# An antibody against ribosomal protein eL31

A tryptophan sits on a helix of our target, just beyond a run of asparagines and glutamates, offering a broad aromatic face in polar surroundings. The target is large ribosomal subunit protein eL31 from the TACK group, and the binder is an antibody Fv. Every structure here was modelled, and every effect on binding was predicted from those structures rather than measured.

The target: MSEEKEKSKSEEEKAVKAEAKKEIVEERIYTVPLSRAWIMPVTKRAPRAIRILKAFIKRHMKADEGSIVISNEVNEEIWSRGIEKPPRKIRVKAAKDKDGIVTVYLAEGD

The starting design: VH: EVTLKESGPALVKPTQTLTLTCTFSGFSLSERRVSAGWIRQPPGKALEWLANIGRRGIKLYNPSLKNRLTISKDTSKNQVVLTMTNMDPVDTATYYCARIYSGAFDVWGQGTMVTVSS VL: DIQMTQSPSSLSASVGDRVTITCLASEDISNYLAWYQQKPGKAPKLLIYAANFLESGVPSRFSGSGSGTDYTLTISSLQPEDFATYYCQQYMFFPFTFGGGTKVEIK

Predicted starting complex, target first:
């Protein structure tokens, strides 16, 4: 909880998010294969991995590309070994809200 | 309310190592979806990203700084530390720490001006 | 590294004007783009993330649009508190890179 009995974010920001009241209508865990990114020239691999992930989520969650938000922890994982060495797969949790916005988190650690 | 506060020396001599500490209040660095980072801004110039450290300890650095940077965090003190070696007058800037939530820098410290001169 | 080119570098406008600032990325950044507002002597403040999502507490007169390499920040009716410098930033590629800034001045 970005902020709990007290505060992941400012009280005002939490109040605004609470009033928006994003209801999760669909939540799924995927192991997304990213190995096709390795076909690319080495300087394009991590960006390709991100595109493969977004395309996977678009297809499996039936979301528009502009409605997919990749969390920072996922992005960091893909880039953790640099542009040339993205992971060959990544385990994620995708949560779609009532407005059709899909947020993608790492599944591990839950 | 989440706040970040940078602390460290205002003046550093060339070749010295700069150590900056960012202290978080109202928010825990152990939050699963949150990273922290450092950005600097030379006087009158654009912002330059320096480094990130993620919840799991994954560290990412701006490669243009020739491995001069080390970022670490101490979750028990709710602090992130940046060390930058071999300071030069061109490194004179305001240094900001910032929280990363959902990909962008959503909360910034007020910044600390670091001047590098003899 | 991804070059972020903002235009214009500065502009003069009156209260009530519609202001448009553009940001061009040297490669497709797939909506991994943020907009920040910075007033003199202050830290940047996040306005927009993921190209078109308004950060909590930011007035609705701010909006973001665009895709691929071309992105736009629009202020629908400029207010006195909006005179500031605005920066775009991409966060798809490391290193993260910022645009050069657009200074919005009172006419």
């Amino acid at each position: 909880m970005s902020e709990e009995k007290e505060k992941s974010k400012s009280e005002e920001e939490k109040a605004v998010k609470a009033e928006a009241k994003k209801e999760i209508v669909e939540e799924r865990i995927y192991t997304v294969p990213l190995s096709r990114a390795w076909i690319m020239p080495v300087t394009k691999r991590a960006p390709r991995a991100i595109r493969i992930l977004k395309a996977f989520i678009k297809r499996h969650m039936k979301a528009d590309e502009g409605s997919i938000v990749i969390s920072n922890e996922v992005n960091e994982e893909i880039w953790s070994r640099g542009i040339e060495k993205p992971p060959r797969k990544i385990r994620v949790k995708a949560a779609k809200d009532k407005d059709g916005i899909v947020t993608v988190y790492l599944a591990e650690g839950d | 309310e989440v706040t970040l506060k940078e602390s460290g020396p205002a003046l550093v001599k060339p070749t010295q190592t700069l150590t900056l500490t960012c202290t978080f209040s109202g928010f825990s660095l152990s939050e699963r979806r949150v990273s922290a980072g450092w950005i600097r801004q030379p006087p009158g110039k654009a912002l330059e990203w320096l480094a990130n450290i993620g919840r799991r300890g994954i560290k990412l650095y701006n490669p243009s700084l020739k491995n001069r940077l080390t970022i670490s965090k101490d979750t028990s003190k709710n602090q992130v530390v940046l060390t930058m070696t071999n300071m030069d007058p061109v490194d004179t800037a305001t240094y900001y720490c910032a929280r990363i939530y959902s990909g962008a820098f959503d909360v910034w410290g007020q910044g600390t001006m670091v001047t590098v001169s003899s | 590294d991804i070059q972020m080119t903002q235009s214009p570098s500065s502009l003069s406008a009156s209260v009530g004007d519609r202001v448009t600032i553009t940001c061009l990325a040297s490669e497709d950044i797939s909506n991994y783009l943020a907009w920040y507002q910075q007033k003199p002597g202050k830290a940047p403040k996040l306005l927009i993330y993921a190209a078109n999502f308004l950060e909590s507490g930011v007035p609705s007169r701010f909006s973001g649009s665009g895709s691929g390499t071309d992105y736009t920040l629009t202020i629908s009716s400029l207010q006195p508190e909006d005179f500031a410098t605005y920066y775009c930033q991409q966060y798809m590629f490391f290193p993260f890179t910022f645009g050069g800034g657009t200074k919005v001045e009172i006419k």

Numbering is sequential along each chain. I'll mark antibody residues HC or LC, for heavy or light chain, and leave the target's unmarked. Our tryptophan is Trp79. Each variant was built on, and compared with, the best so far, which I'll call the working design.

## Around Asn72 and Glu76, and out to the rim

Let's begin with HC S35K, which replaced a serine hydrogen-bonded to Asn72 and Glu76. Per the model, binding fell sharply. No reliable pose emerged, but I suspect lysine was too long for this spot, even with an acid nearby.

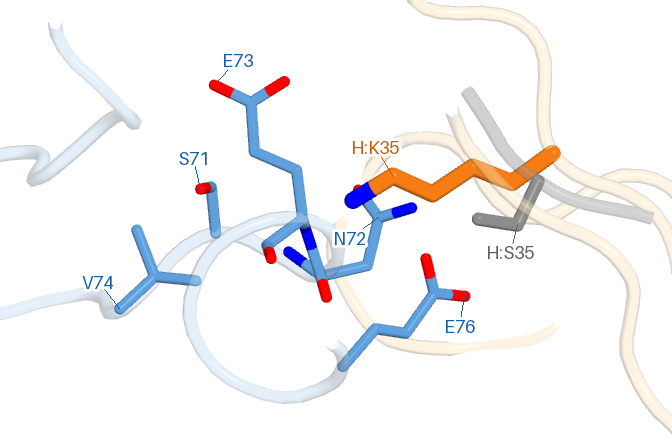
HC S35K is overlaid on the earlier pose, with the old side chain gray, the new one orange, and target residues including Asn72 and Glu76 blue. In every panel, a dashed line is a polar contact in that particular model; the text goes by what most predictions agree on, which may be fewer bonds.

Next came HC R33Q, S35D, G54Q and L60I together. Besides the serine's bonds, HC Arg33 had lain against Tyr105 and made a backbone hydrogen bond to Asn72, HC Gly54 had grazed Glu76, and HC Leu60 had covered Glu76 and Trp79. The predicted hold was far looser. The model found no trustworthy arrangement. Aspartate may have repelled Glu76, though any of the changes could have contributed.

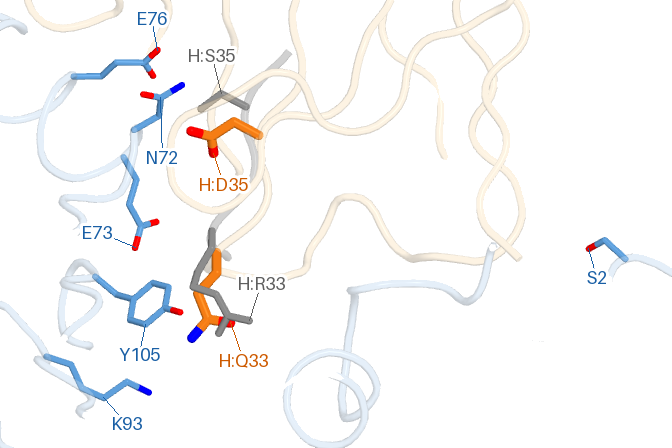
HC R33Q and S35D appear with Asn72, Glu76 and Tyr105.

What about HC R33L alone, replacing that arginine against Tyr105? Modelled in complex, this variant seemed about as good a binder. Leucine met Glu73 and Tyr105, the pose shifted, and LC Asp28 stopped packing against Arg51. The positive charge was apparently dispensable.

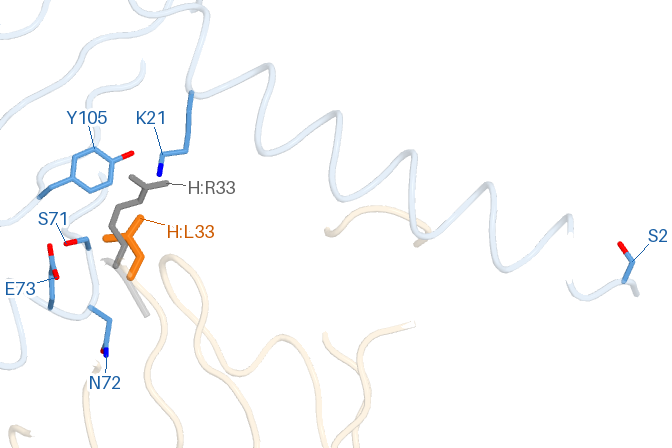
HC R33L is shown near Asn72, Glu73 and Tyr105.

LC S56R changed a serine with no lasting target contact. Computed binding moved neither up nor down. Arginine reached Glu19 in a shifted pose, a contact perhaps too peripheral to matter.

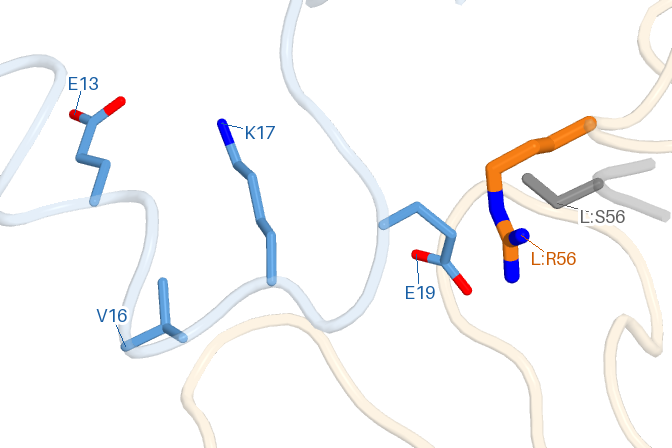
LC S56R is shown with Lys17 and Glu19.

HC R33Y returned to the arginine beside Asn72 and Tyr105. The expected grip was neither tighter nor looser. Tyrosine kept both contacts and hydrogen-bonded to Lys93, while HC Arg56 met Glu108. These additions brought no evident benefit.

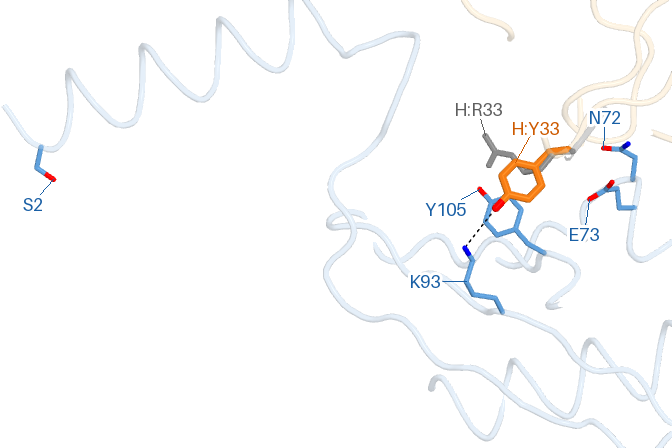
HC R33Y appears among Asn72, Lys93 and Tyr105.

Another variant combined HC R33L, S102Y and D106E with LC F53K. HC Arg33 had rested on Tyr105, HC Ser102 had brushed Asn72, HC Asp106 had lacked a steady partner, and LC Phe53 had covered Val69 and Ile101. In the model, this seemed a weaker binder. The pose moved, HC Tyr102 reached Glu19, Val69 and Thr103, and LC Lys53 bonded to the Gly66 backbone but left Val69. Losing aromatic cover there may have outweighed the gains.

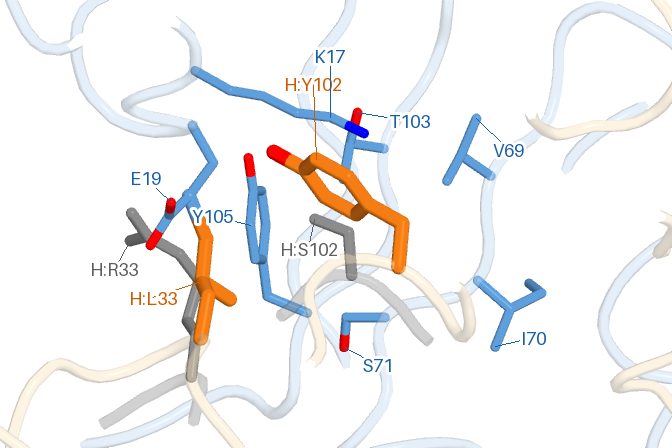
HC S102Y and R33L are shown with Glu19, Val69, Thr103 and Tyr105.

Still on the starting design, HC N52H replaced an asparagine that scarcely reached Glu76. Predicted binding rose, and this became the working design. Histidine lay against Glu76 and hydrogen-bonded to it, so its ring probably bridged a gap the amide had left.

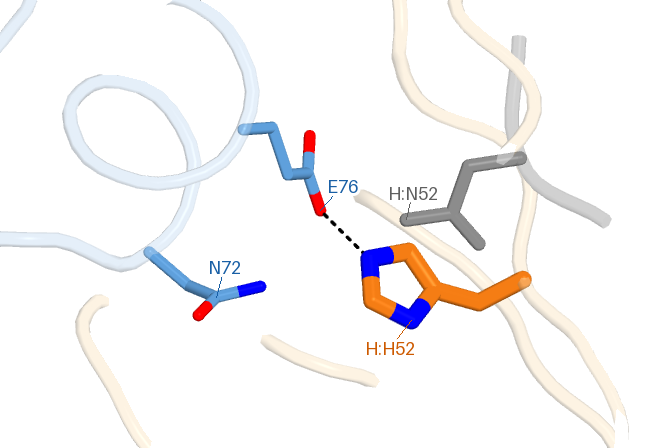
HC N52H appears beside Asn72 and Glu76.

## The flanks at Tyr105 and Gly66

Then came HC R32L, R33G and L60K with LC F53Y. HC Arg32 had skimmed Glu73, HC Arg33 had met Glu73 and Tyr105, HC Leu60 had covered Glu76 and Trp79, and LC Phe53 had covered Val69 and Ile101. The computed hold loosened. HC Leu32 took over Tyr105, but HC Lys60 traded its packing for a bond to the Trp79 backbone, and LC Tyr53 traded Val69 for the Gly66 backbone. Those polar contacts may have been poor substitutes.

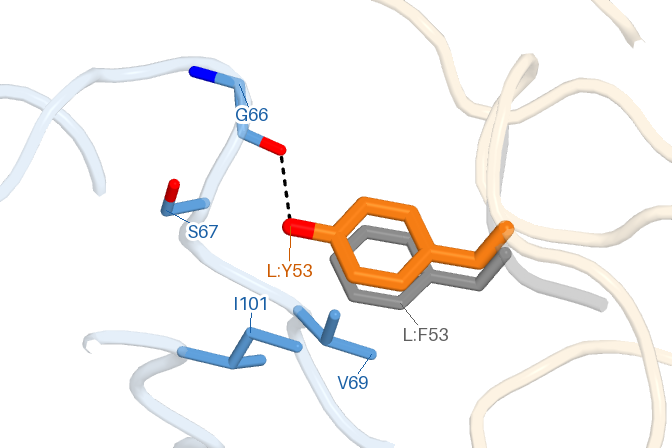
LC F53Y is shown with Gly66, Val69 and Ile101.

LC N52R lengthened a residue that only just touched Gly66. The modelled variant seemed no different as a binder and was set aside. Arginine hydrogen-bonded to Ser67 and the Gly66 backbone, perhaps merely replacing bonds to water.

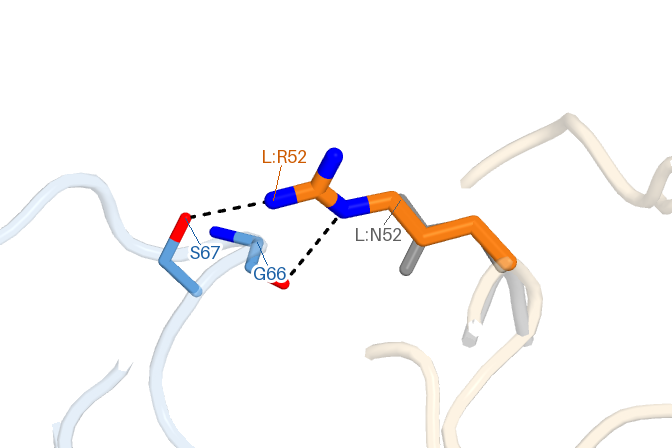
LC N52R appears beside Gly66 and Ser67.

## Trp79 and the surrounding helices

LC Y91I replaced a tyrosine that made a backbone hydrogen bond to Asn75. Per the model, binding declined. The pose shifted and the bond disappeared, although LC Ser30 settled against Lys54. The ring may have helped position the loop's backbone.

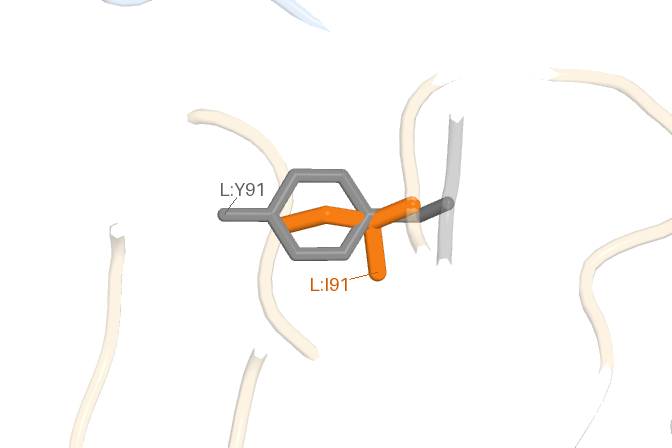
LC Y91I is shown with the old binder overlaid on the new pose and no target residue near enough to draw.

HC R32N and S102G came with LC S30D and M92F. HC Arg32 had grazed Glu73, and HC Ser102 had grazed Val69 and Tyr105. LC Ser30 had made a backbone bond to Lys54, while LC Met92 had nestled against Pro47, Ile50 and Arg51. The predicted effect was a looser hold. LC Phe92 kept the methionine's contacts, and LC Asp30 formed a salt bridge with Lys54 but approached Glu65. Repulsion there was one possible cause among several.

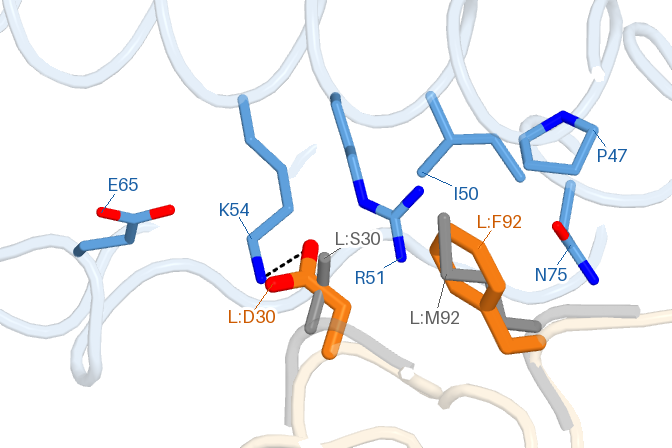
LC M92F and S30D appear with Pro47, Ile50, Arg51, Lys54 and Glu65.

LC F93M replaced a ring lying against Pro47 and Trp79. Modelled with the target, it appeared to bind more weakly. Methionine touched the same residues, but neighbouring LC Met92 lost its backbone bond to Trp79. The rigid ring probably braced this loop.

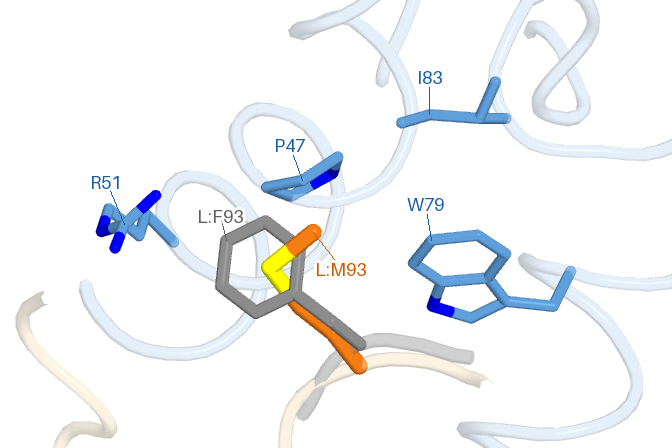
LC F93M is shown beside Pro47 and Trp79.

HC S35K was then tried with HC His52 present, where the serine bonded to Glu76. Computed binding dropped steeply. Again there was no dependable pose, consistent with too little room for lysine.

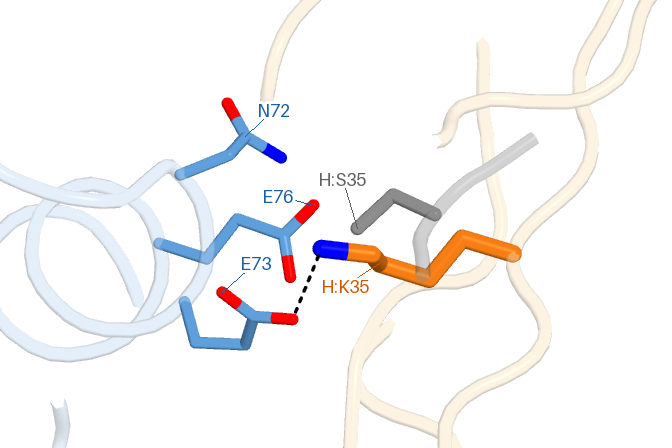
HC S35K appears with Asn72, Glu73 and Glu76.

HC L60F enlarged the leucine against Glu76 and Trp79. The predicted hold tightened, and the change joined the working design. Phenylalanine kept both partners. Elsewhere, LC Asn52 and LC Phe53 gained contacts with Gly66, while HC His52 lost its packing against Glu76. A broader nonpolar face plausibly fitted this helix better.

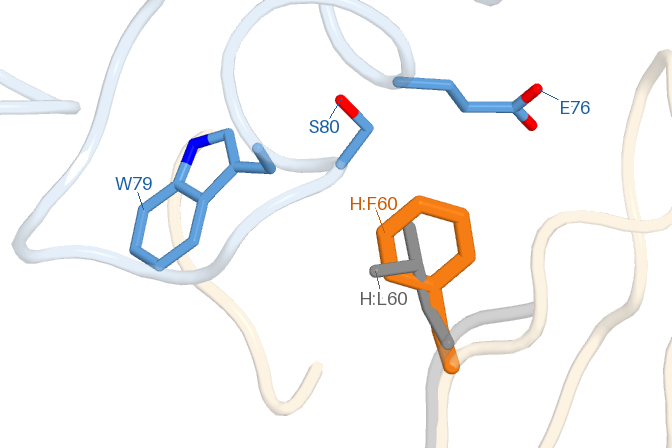
HC L60F is shown with Glu76, Trp79 and Ser80.

HC E31K and Y101W were combined with LC N31S and F94V. HC Glu31 had lacked stable contacts, HC Tyr101 had brushed Asn72, LC Asn31 had skimmed Lys54, Glu65 and Gly66, and LC Phe94 had leaned on Trp79. The modelled variant seemed a weaker binder. LC Val94 still met Trp79, but HC Trp101 found no steady partner, and HC His52 lost its bond to Glu76. That loss, or thinner cover on Trp79, may have been responsible.

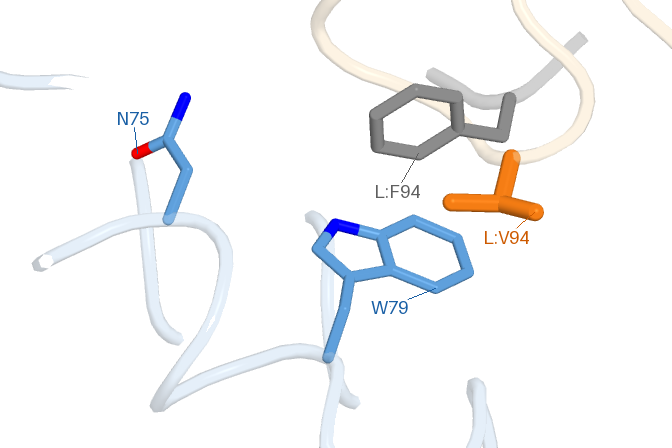
LC F94V appears beside Asn75 and Trp79.

## The surface between Ser71 and Tyr105

Now take HC R33Y and S102I with LC Y32F and N52R. HC Arg33 had touched Tyr105 and paired with Glu73, close to the like charge of Lys93. HC Ser102 had grazed Ile70 and Asn72, LC Tyr32 had covered Ile50 and Ile70, and LC Asn52 had bonded to the Gly66 backbone. Per the model, binding moved upward, and all four changes were kept.

HC Ile102 lay against Ser71 and Tyr105 and made a backbone bond to Asn72. HC Tyr33 also engaged Tyr105 and Asn72, while HC Arg55 took up the salt bridge with Glu73. LC Phe32 retained its packing and LC Arg52 added a bond to Ser67, though LC Phe53 left Gly66 and Ser67. Since HC R33Y and LC N52R had each been neutral earlier, the isoleucine is a tempting explanation, but no variant isolated it.

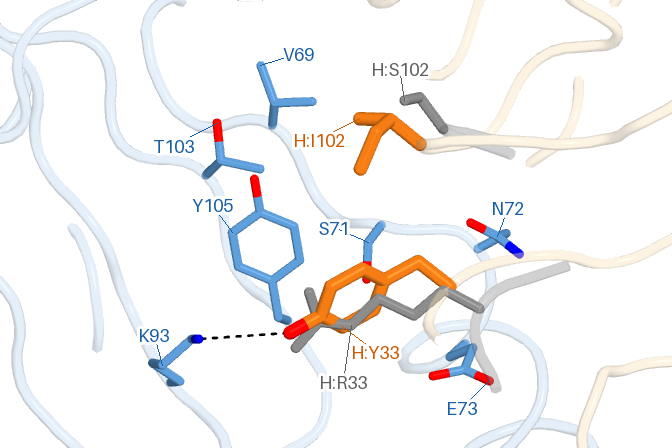
HC R33Y and S102I are shown with Ser71, Asn72, Lys93 and Tyr105.

## The whole interface

That variant was the best overall, predicted to bind far better than the start. It carried HC R33Y, N52H, L60F and S102I, with LC Y32F and N52R.

Its sequence: VH: EVTLKESGPALVKPTQTLTLTCTFSGFSLSERYVSAGWIRQPPGKALEWLAHIGRRGIKFYNPSLKNRLTISKDTSKNQVVLTMTNMDPVDTATYYCARIYIGAFDVWGQGTMVTVSS VL: DIQMTQSPSSLSASVGDRVTITCLASEDISNFLAWYQQKPGKAPKLLIYAARFLESGVPSRFSGSGSGTDYTLTISSLQPEDFATYYCQQYMFFPFTFGGGTKVEIK

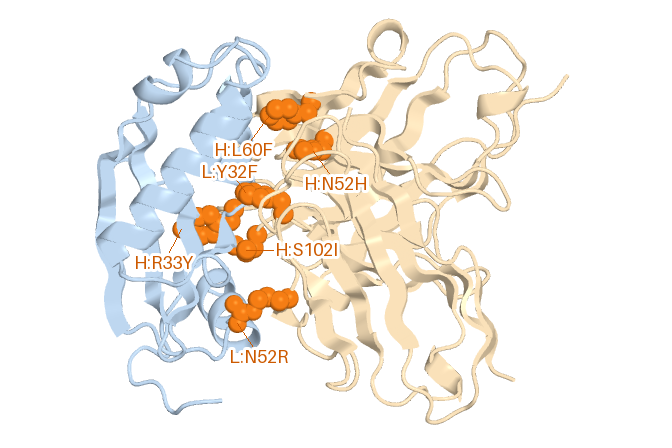
The final complex shows the target in pale blue and the binder in pale orange, with side chains that differ from the start as orange spheres.

So what does this target want? At Asn72 and Glu76, the predictions favored a small serine at HC 35 and a hydrogen-bonding histidine at HC 52. Around Trp79 they favored aromatic rings: phenylalanine at HC 60 and LC 93, possibly also LC 94, and tyrosine at LC 91 beside Asn75. Less certainly, because the changes came in groups, they favored nonpolar side chains at HC 102 against Tyr105, LC 32 against Ile50 and Ile70, and LC 53 against Val69 and Ile101.

The predictions argued against lysine at HC 35 and against giving up the rings at LC 91 and LC 93. Extra contacts from arginines at the rim earned nothing on their own.